A methionine lies at the heart of this binding site on HPr, the phosphocarrier protein of the Hirschia phosphotransferase system, and an 86-residue helical minibinder is modelled against it. All structures and binding effects here come from computation, not measurement.

Target sequence: MTETLTKSATICNTRGLHARASAALAREALKFDSKIIVSHEGEKASAIAVMDLLMLTAYKGCVVEVSAEGKDADQAIVAIVDLIENRFGEDD

Starting binder: QRAEKIIKIIKEKMNKIFFKLVEESDEDEDEIELEIVKIALYFAKENGLLTDEEVAEALKEFEKSKGGGEPGEFLKDLFKFIAKKQ

Here is the predicted structure of the unmutated complex.
């Protein structure tokens, strides 16, 4: 049975969820068979919709909610939260 | 209503090309973000949501931003403006 799993993550790279970060998040999300939603201040974006992610305006210090539902939702949540907390692979 | 439906279509089109934009850019994040804004403004004009003058003015405003706003914030404000304008 699939349930919706939710976990918070804090944006910690200098530029936040900017163009390259949004693309990296979407690229990672595409690896999973789960529906992944990123939410910020009540706005929701599919994790594979890069324009919607960009328009969340999640800056450094913002807390986002990552939710996933599907066959690999638990792996998807871990992967997306780790990516966010690892600064999308950026230096700062 | 009609503007909101067109805005949804524009966002869907942008989502389809976004990975190519990021991968084809040499690196400069500001350049990638400028191209994203230009394409969004072009689609808005092509669909009758903005005039040539409005596109030129919006682009000038974005280019004059110096780290005060991100393209996501600019686009969010732009689409809100367009939706209210109708």
């Amino acid at each position: 049975m699939t349930e919706t799993l939710t976990k918070s993550a804090t944006i910690c790279n200098t530029r936040g969820l900017h163009a390259r970060a949004s693309a990296a998040l979407a690229r990672e999300a595409l690896k999973f068979d789960s529906k992944i939603i990123v939410s910020h201040e009540g706005e929701k974006a599919s994790a594979i919709a890069v324009m919607d992610l960009l328009m969340l305006t999640a800056y450094k210090g913002c807390v986002v909610e990552v939710s996933a539902e599907g066959k690999d939702a638990d792996q998807a949540i871990v992967a997306i939260v780790d990516l966010i907390e690892n600064r999308f692979g950026e230096d700062d | 209503q009609r503007a909101e439906k067109i805005i949804k279509i524009i966002k869907e089109k942008m989502n389809k090309i976004f990975f190519k934009l990021v991968e084809e850019s040499d690196e400069d994040e500001d350049e990638i973000e400028l191209e994203i804004v230009k394409i969004a403004l072009y689609f808005a004009k092509e669909n009758g949501l903005l005039t040539d003058e409005e596109v030129a003015e919006a682009l000038k405003e974005f280019e004059k931003s110096k780290g005060g706003g991100e393209p996501g914030e600019f686009l969010k404000d732009l689409f809100k403006f367009i939706a209210k304008k109708q």

Residues belong to the binder unless marked as the target's. Each mutant is made from and compared with the parent, the best design so far, and only an improvement replaces that parent.

In helix 1, N15 hydrogen-bonds to the backbone of target V50 and M51, while F19 rests against target A23, A26, R27, L30 and V50. If N15D/F19R were made, would you expect a stronger or weaker binder?

Prediction: Stronger, and it becomes the parent. D15 keeps those hydrogen bonds, and R19 touches target V50 and bonds to the backbone of target I48. Aspartate may suit the backbone amides at the start of a target helix, though neither mutation is tested alone.

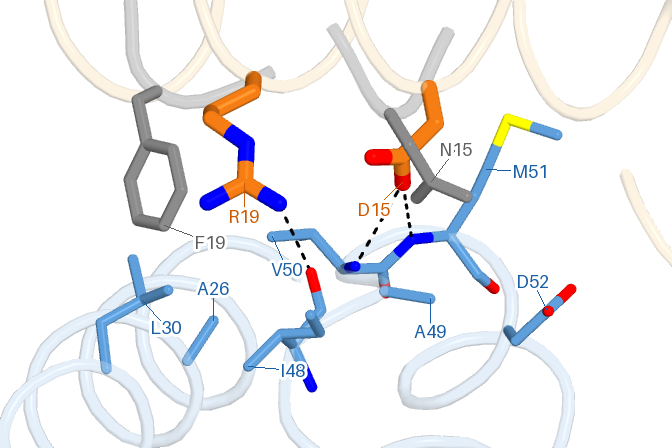
N15D/F19R near target I48, V50 and M51, with old side chains gray, new ones orange and target residues blue. The close-ups each come from a single predicted structure, whose polar contacts are dashed; the text follows the consensus of the predictions, so the two can differ.

In this parent's helix 4, P71 contacts target H18, and E73 grazes target T57 and Y59. What does P71L/E73Q do to predicted affinity?

Prediction: It reduces it. L71 meets target L54 and Q73 meets target T57, but R19 loses target V50. The larger leucine may shift how this parent sits.

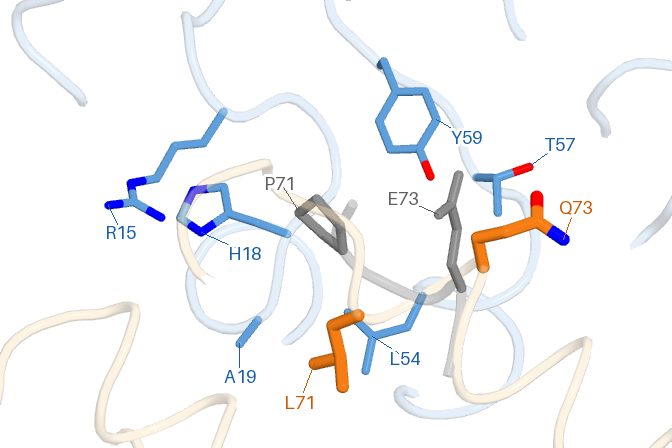
P71L/E73Q with target H18, L54, T57 and Y59.

F18 lies against target A19, V50, M51 and L54, and R19 reaches target I48 and V50. How does F18I/R19L affect the computed favourability of binding?

Prediction: It goes up, and both mutations carry forward. I18 contacts target V50 and M51, while L19 touches target A23 and V50 and bonds through its backbone to target R27. Two aliphatic side chains plausibly fit this nonpolar patch better.

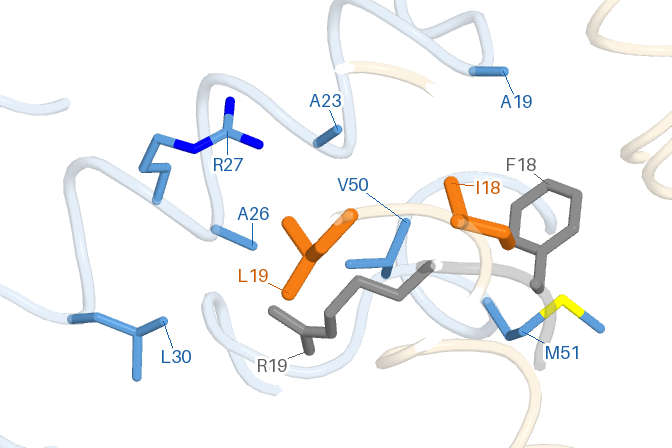
F18I/R19L with target A23, R27, V50 and M51.

In helix 2, E29 bonds to target H18, A19 and R20, and D30 forms a salt bridge with target R15. In helix 4, E73 contacts target T57 and Y59, and K76 target M55. What's the likely effect of E29Q/D30E/E73L/K76E?

Prediction: A loss in modelled binding. Q29 still touches target R15 and H18, but both helix 2 positions lose their salt bridges, and L73 and E76 only brush the target. Poorer pairing with the target's arginines may contribute.

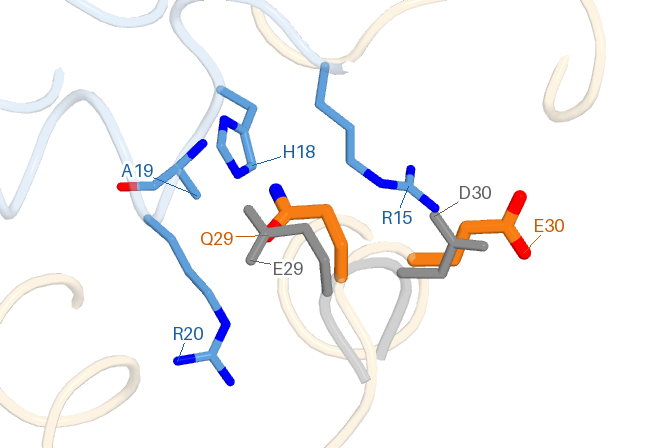
E29Q/D30E with target R15, H18, A19 and R20.

A40 has no lasting target contact, whereas E73 hydrogen-bonds to target Y59. Would you expect A40T/E73Q to bind more strongly or more weakly?

Prediction: Neither, so the parent stays. T40 skims target M51, and Q73 keeps target T57 without the hydrogen bond, suggesting that bond adds little.

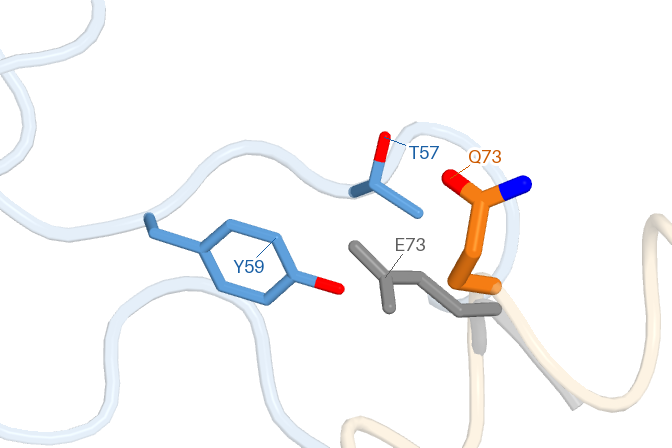
E73Q with target T57 and Y59.

I9 is outside the interface, and E73 lies against target T57 and Y59. What does I9E/E73Q do to computed affinity?

Prediction: It leaves it about the same. E9 finds no partner on the target, and Q73 again touches only target T57. A charge at position 73 appears dispensable.

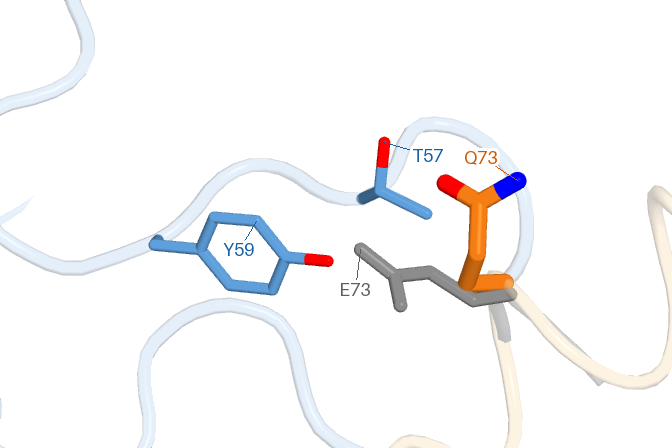
E73Q beside target T57 and Y59.

K11 forms a salt bridge with target D52, as D30 does with target R15. I18 touches target V50 and M51, and K76 target M55. How is the modelled favourability of binding affected by K11Y/I18V/D30Y/K76N?

Prediction: It falls sharply. Y11 retains contact with target M51 and M55, but both salt bridges vanish, V18 reaches only target V50, and N76 scarcely meets target M55. Losing charge pairs and nonpolar contact together probably explains the size of the drop.

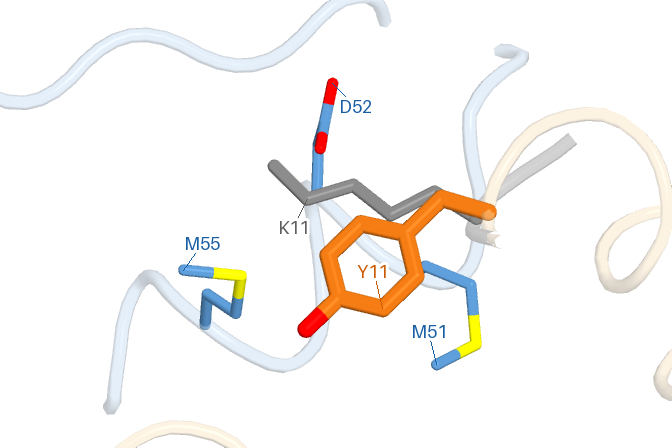
K11Y with target M51, D52 and M55.

Neither S65 in helix 3 nor the terminal Q86 holds a target contact. What's the likely effect of S65A/Q86N?

Prediction: No real change in computed binding. Both new residues stay off the target, and E29 loses its hydrogen bond to target H18 at no evident cost.

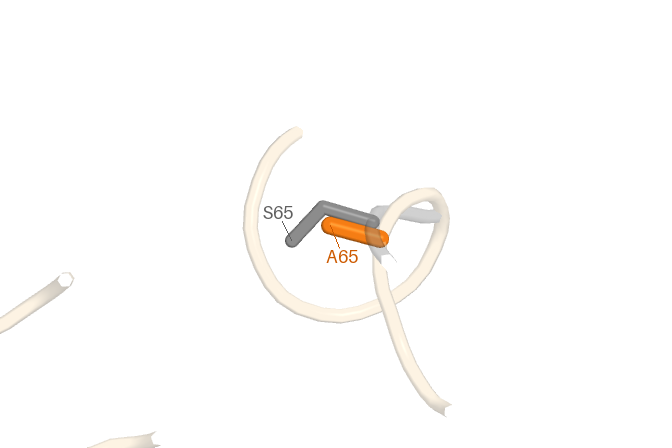
S65A, with no target residue close enough to draw.

P71 now rests on target L54, and F79 on target M51 and M55. If P71A/F79A were made, would the predicted binder be stronger or weaker?

Prediction: Comparable to before. A71 loses contact and A79 only grazes target M55, so neither original ring seems essential.

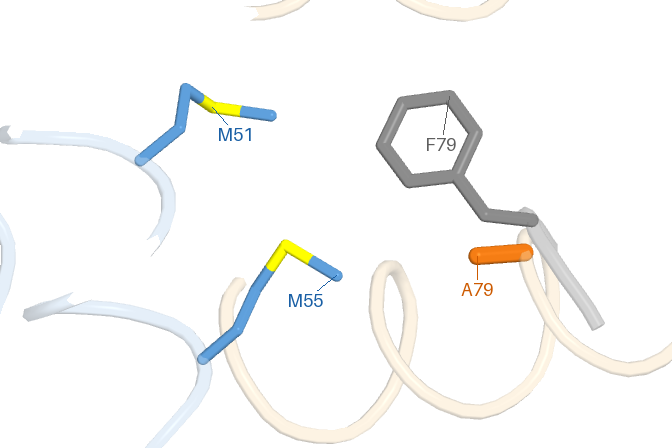
F79A with target M51 and M55.

K11 pairs with target D52 and, like F79, touches target M51 and M55. E29 pairs with target R20, which I32 brushes. What does K11R/E29M/I32L/F79Q do to predicted affinity?

Prediction: It reduces it greatly. R11 keeps the salt bridge but loses target M55, which Q79 hardly reaches. M29 stays in contact without polar bonds, and L32 still just brushes target R20. Poorer coverage of the target's methionines may matter, but the causes cannot be separated.

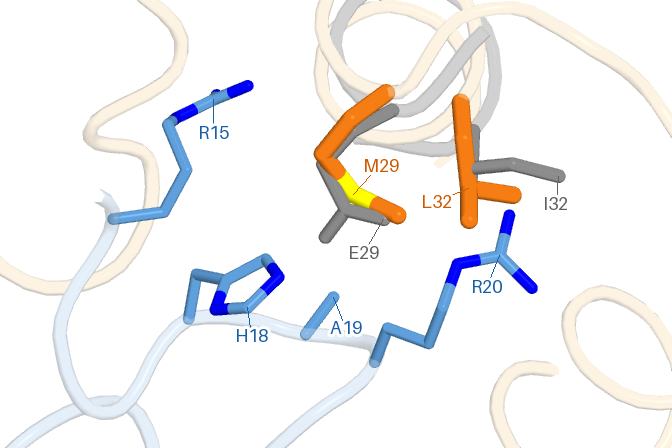
E29M/I32L with target R15, H18, A19 and R20.

K8, A40 and the loop residue G68 lack stable target contacts, while P71 touches target L54. How does K8E/A40T/G68I/P71L affect the computed favourability of binding?

Prediction: It rises, making this mutant the parent. I68 leans on target R15, L71 and L75 both meet target L54, T40 skims target M51, and E8 stays clear. Added nonpolar contact may help. P71L also appeared in an unfavourable mutant, so its effect may depend on its surroundings, or the gain may come from the other mutations.

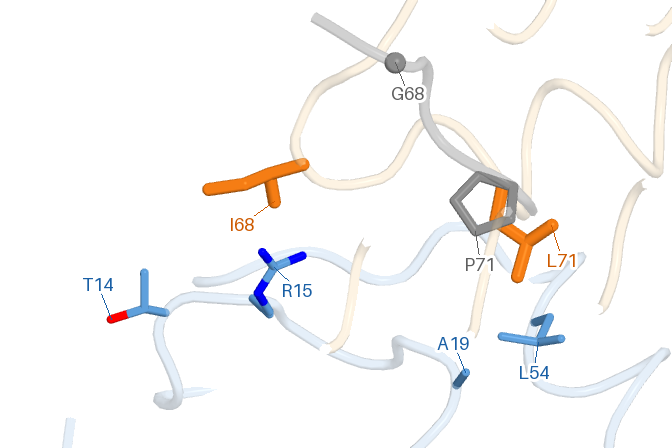
G68I/P71L with target T14, R15, A19 and L54.

K5 is off the interface, and I32 lightly touches target A19 and R20. What's the likely effect of K5R/I32L?

Prediction: Little change in modelled binding. R5 makes no contact. L32 settles against both target residues, but V22 loses its backbone bond to target R20, perhaps offsetting that gain.

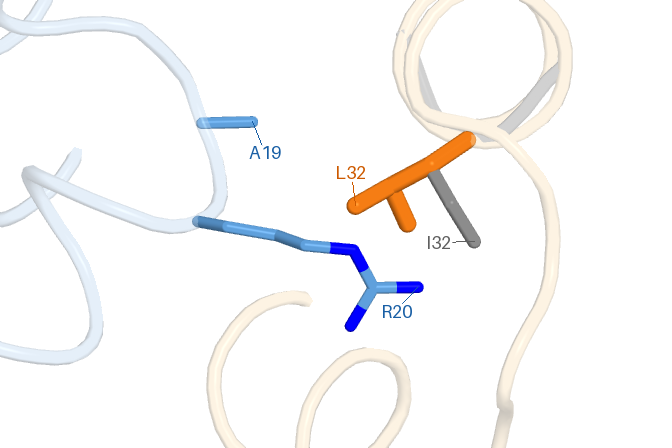
I32L with target A19 and R20.

Neither K13 nor E70 engages the target in this parent. Would you expect K13E/E70S to give a stronger or weaker binder?

Prediction: Neither. E13 and S70 also lack target partners, which probably explains why the altered charges matter so little.

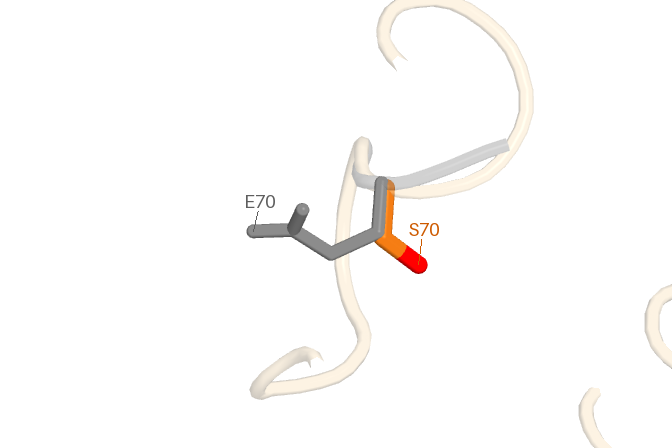
E70S, with no target residue near enough to show.

L19 contacts target A23, R27 and V50. E29 pairs with target R20 and hydrogen-bonds to target H18 and the adjoining backbone. What does L19F/E29D do to predicted affinity?

Prediction: It leaves it essentially alone. F19 adds contact with target A26. D29 gives up the backbone bonds but forms salt bridges with target R15 and R20, and K76 pairs with target E43. The trade appears even.

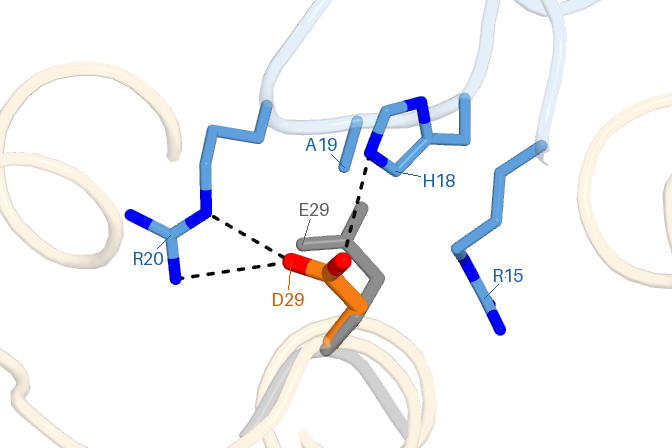
E29D with target R15, H18, A19 and R20.

L34 in helix 2 and V55 in helix 3 make no sustained target contact. How is the modelled favourability of binding affected by L34I/V55A?

Prediction: It is largely unaffected, presumably because both replacements remain outside the interface.

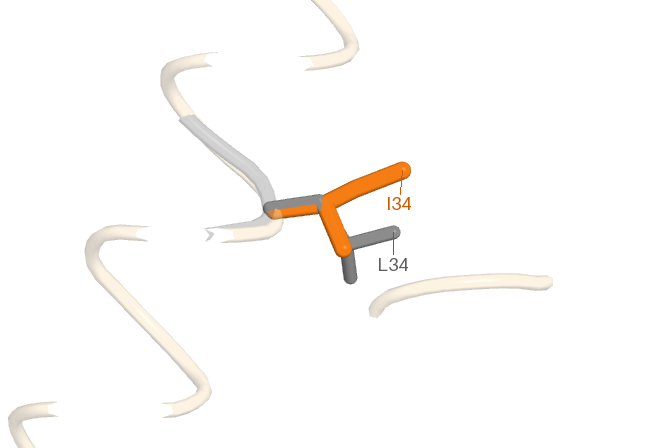
L34I, with no target residue within drawing distance.

E29 holds its polar bonds to target H18, A19 and R20, and the backbone of G69 bonds to target Y59. What's the likely effect of E29L/G69I?

Prediction: No real shift in computed binding. L29 touches only target R15 and H18, I69 makes no contact, and V22 and E73 lose hydrogen bonds too. A new salt bridge from E70 to target R15 may compensate, but the contacts do not fully explain this tolerance.

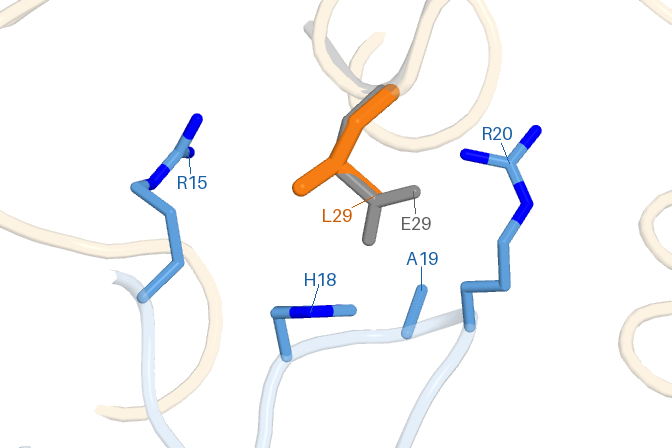
E29L with target R15, H18, A19 and R20.

V22 touches target A23 and R20, bonding to the latter through its backbone, and E33 bonds to the backbone of target A19. If V22Y/E33Y were made, would you expect stronger or weaker binding?

Prediction: Weaker. Y33 preserves the old contacts, but Y22 shifts to target A19 and R20 without the hydrogen bond. E27 loses its bond to target R20, and E29 its packing against target R15 and H18. The two bulky rings may crowd this corner.

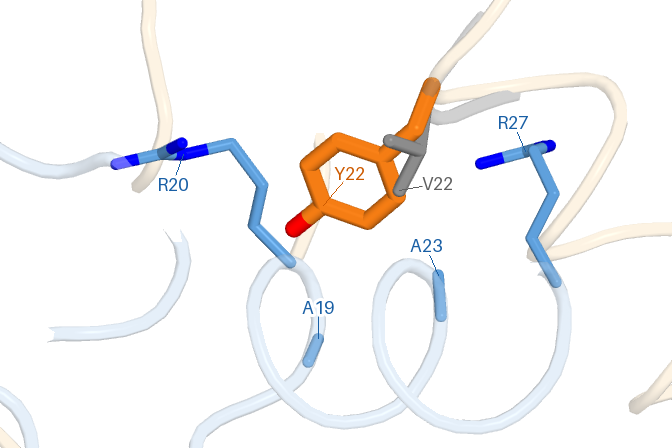
V22Y with target A19, R20, A23 and R27.

The best design overall carries K8E/N15D/F18I/F19L/A40T/G68I/P71L. It is predicted to bind far better than the start, with a confidently modelled interface.

Final binder: QRAEKIIEIIKEKMDKIILKLVEESDEDEDEIELEIVKITLYFAKENGLLTDEEVAEALKEFEKSKGIGELGEFLKDLFKFIAKKQ

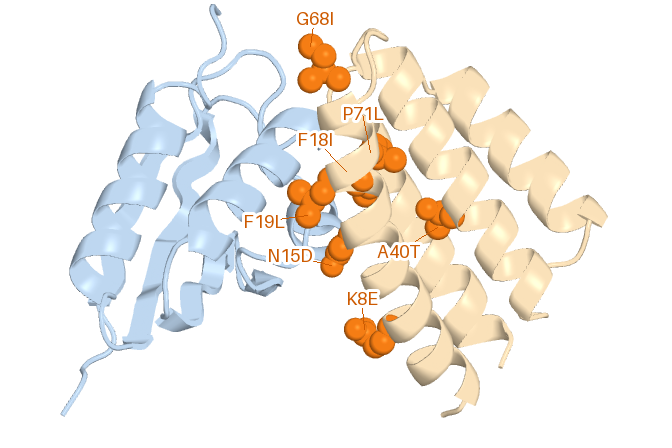
The final complex, with the target pale blue, the binder pale orange and side chains that differ from the start as orange spheres.

What does this target want from a binder? The predictions favor nonpolar cover over target V50, M51, L54 and M55, supplied here by M14, I18, L19, L71 and L75, with I68 against target R15. Around that patch they favor D15 at the backbone of target V50 and M51, a lysine at position 11 reaching both target D52 and M55, and D30 opposite target R15. These preferences are inferred from mutations made in groups.

Some well-connected positions look flexible. Position 29 accepts aspartate or leucine when other salt bridges form, 19 accepts phenylalanine, 73 glutamine and 79 alanine. The predictions argue against placing tyrosines at both 22 and 33, and most strongly against removing salt bridges while also thinning contact with the target's methionines.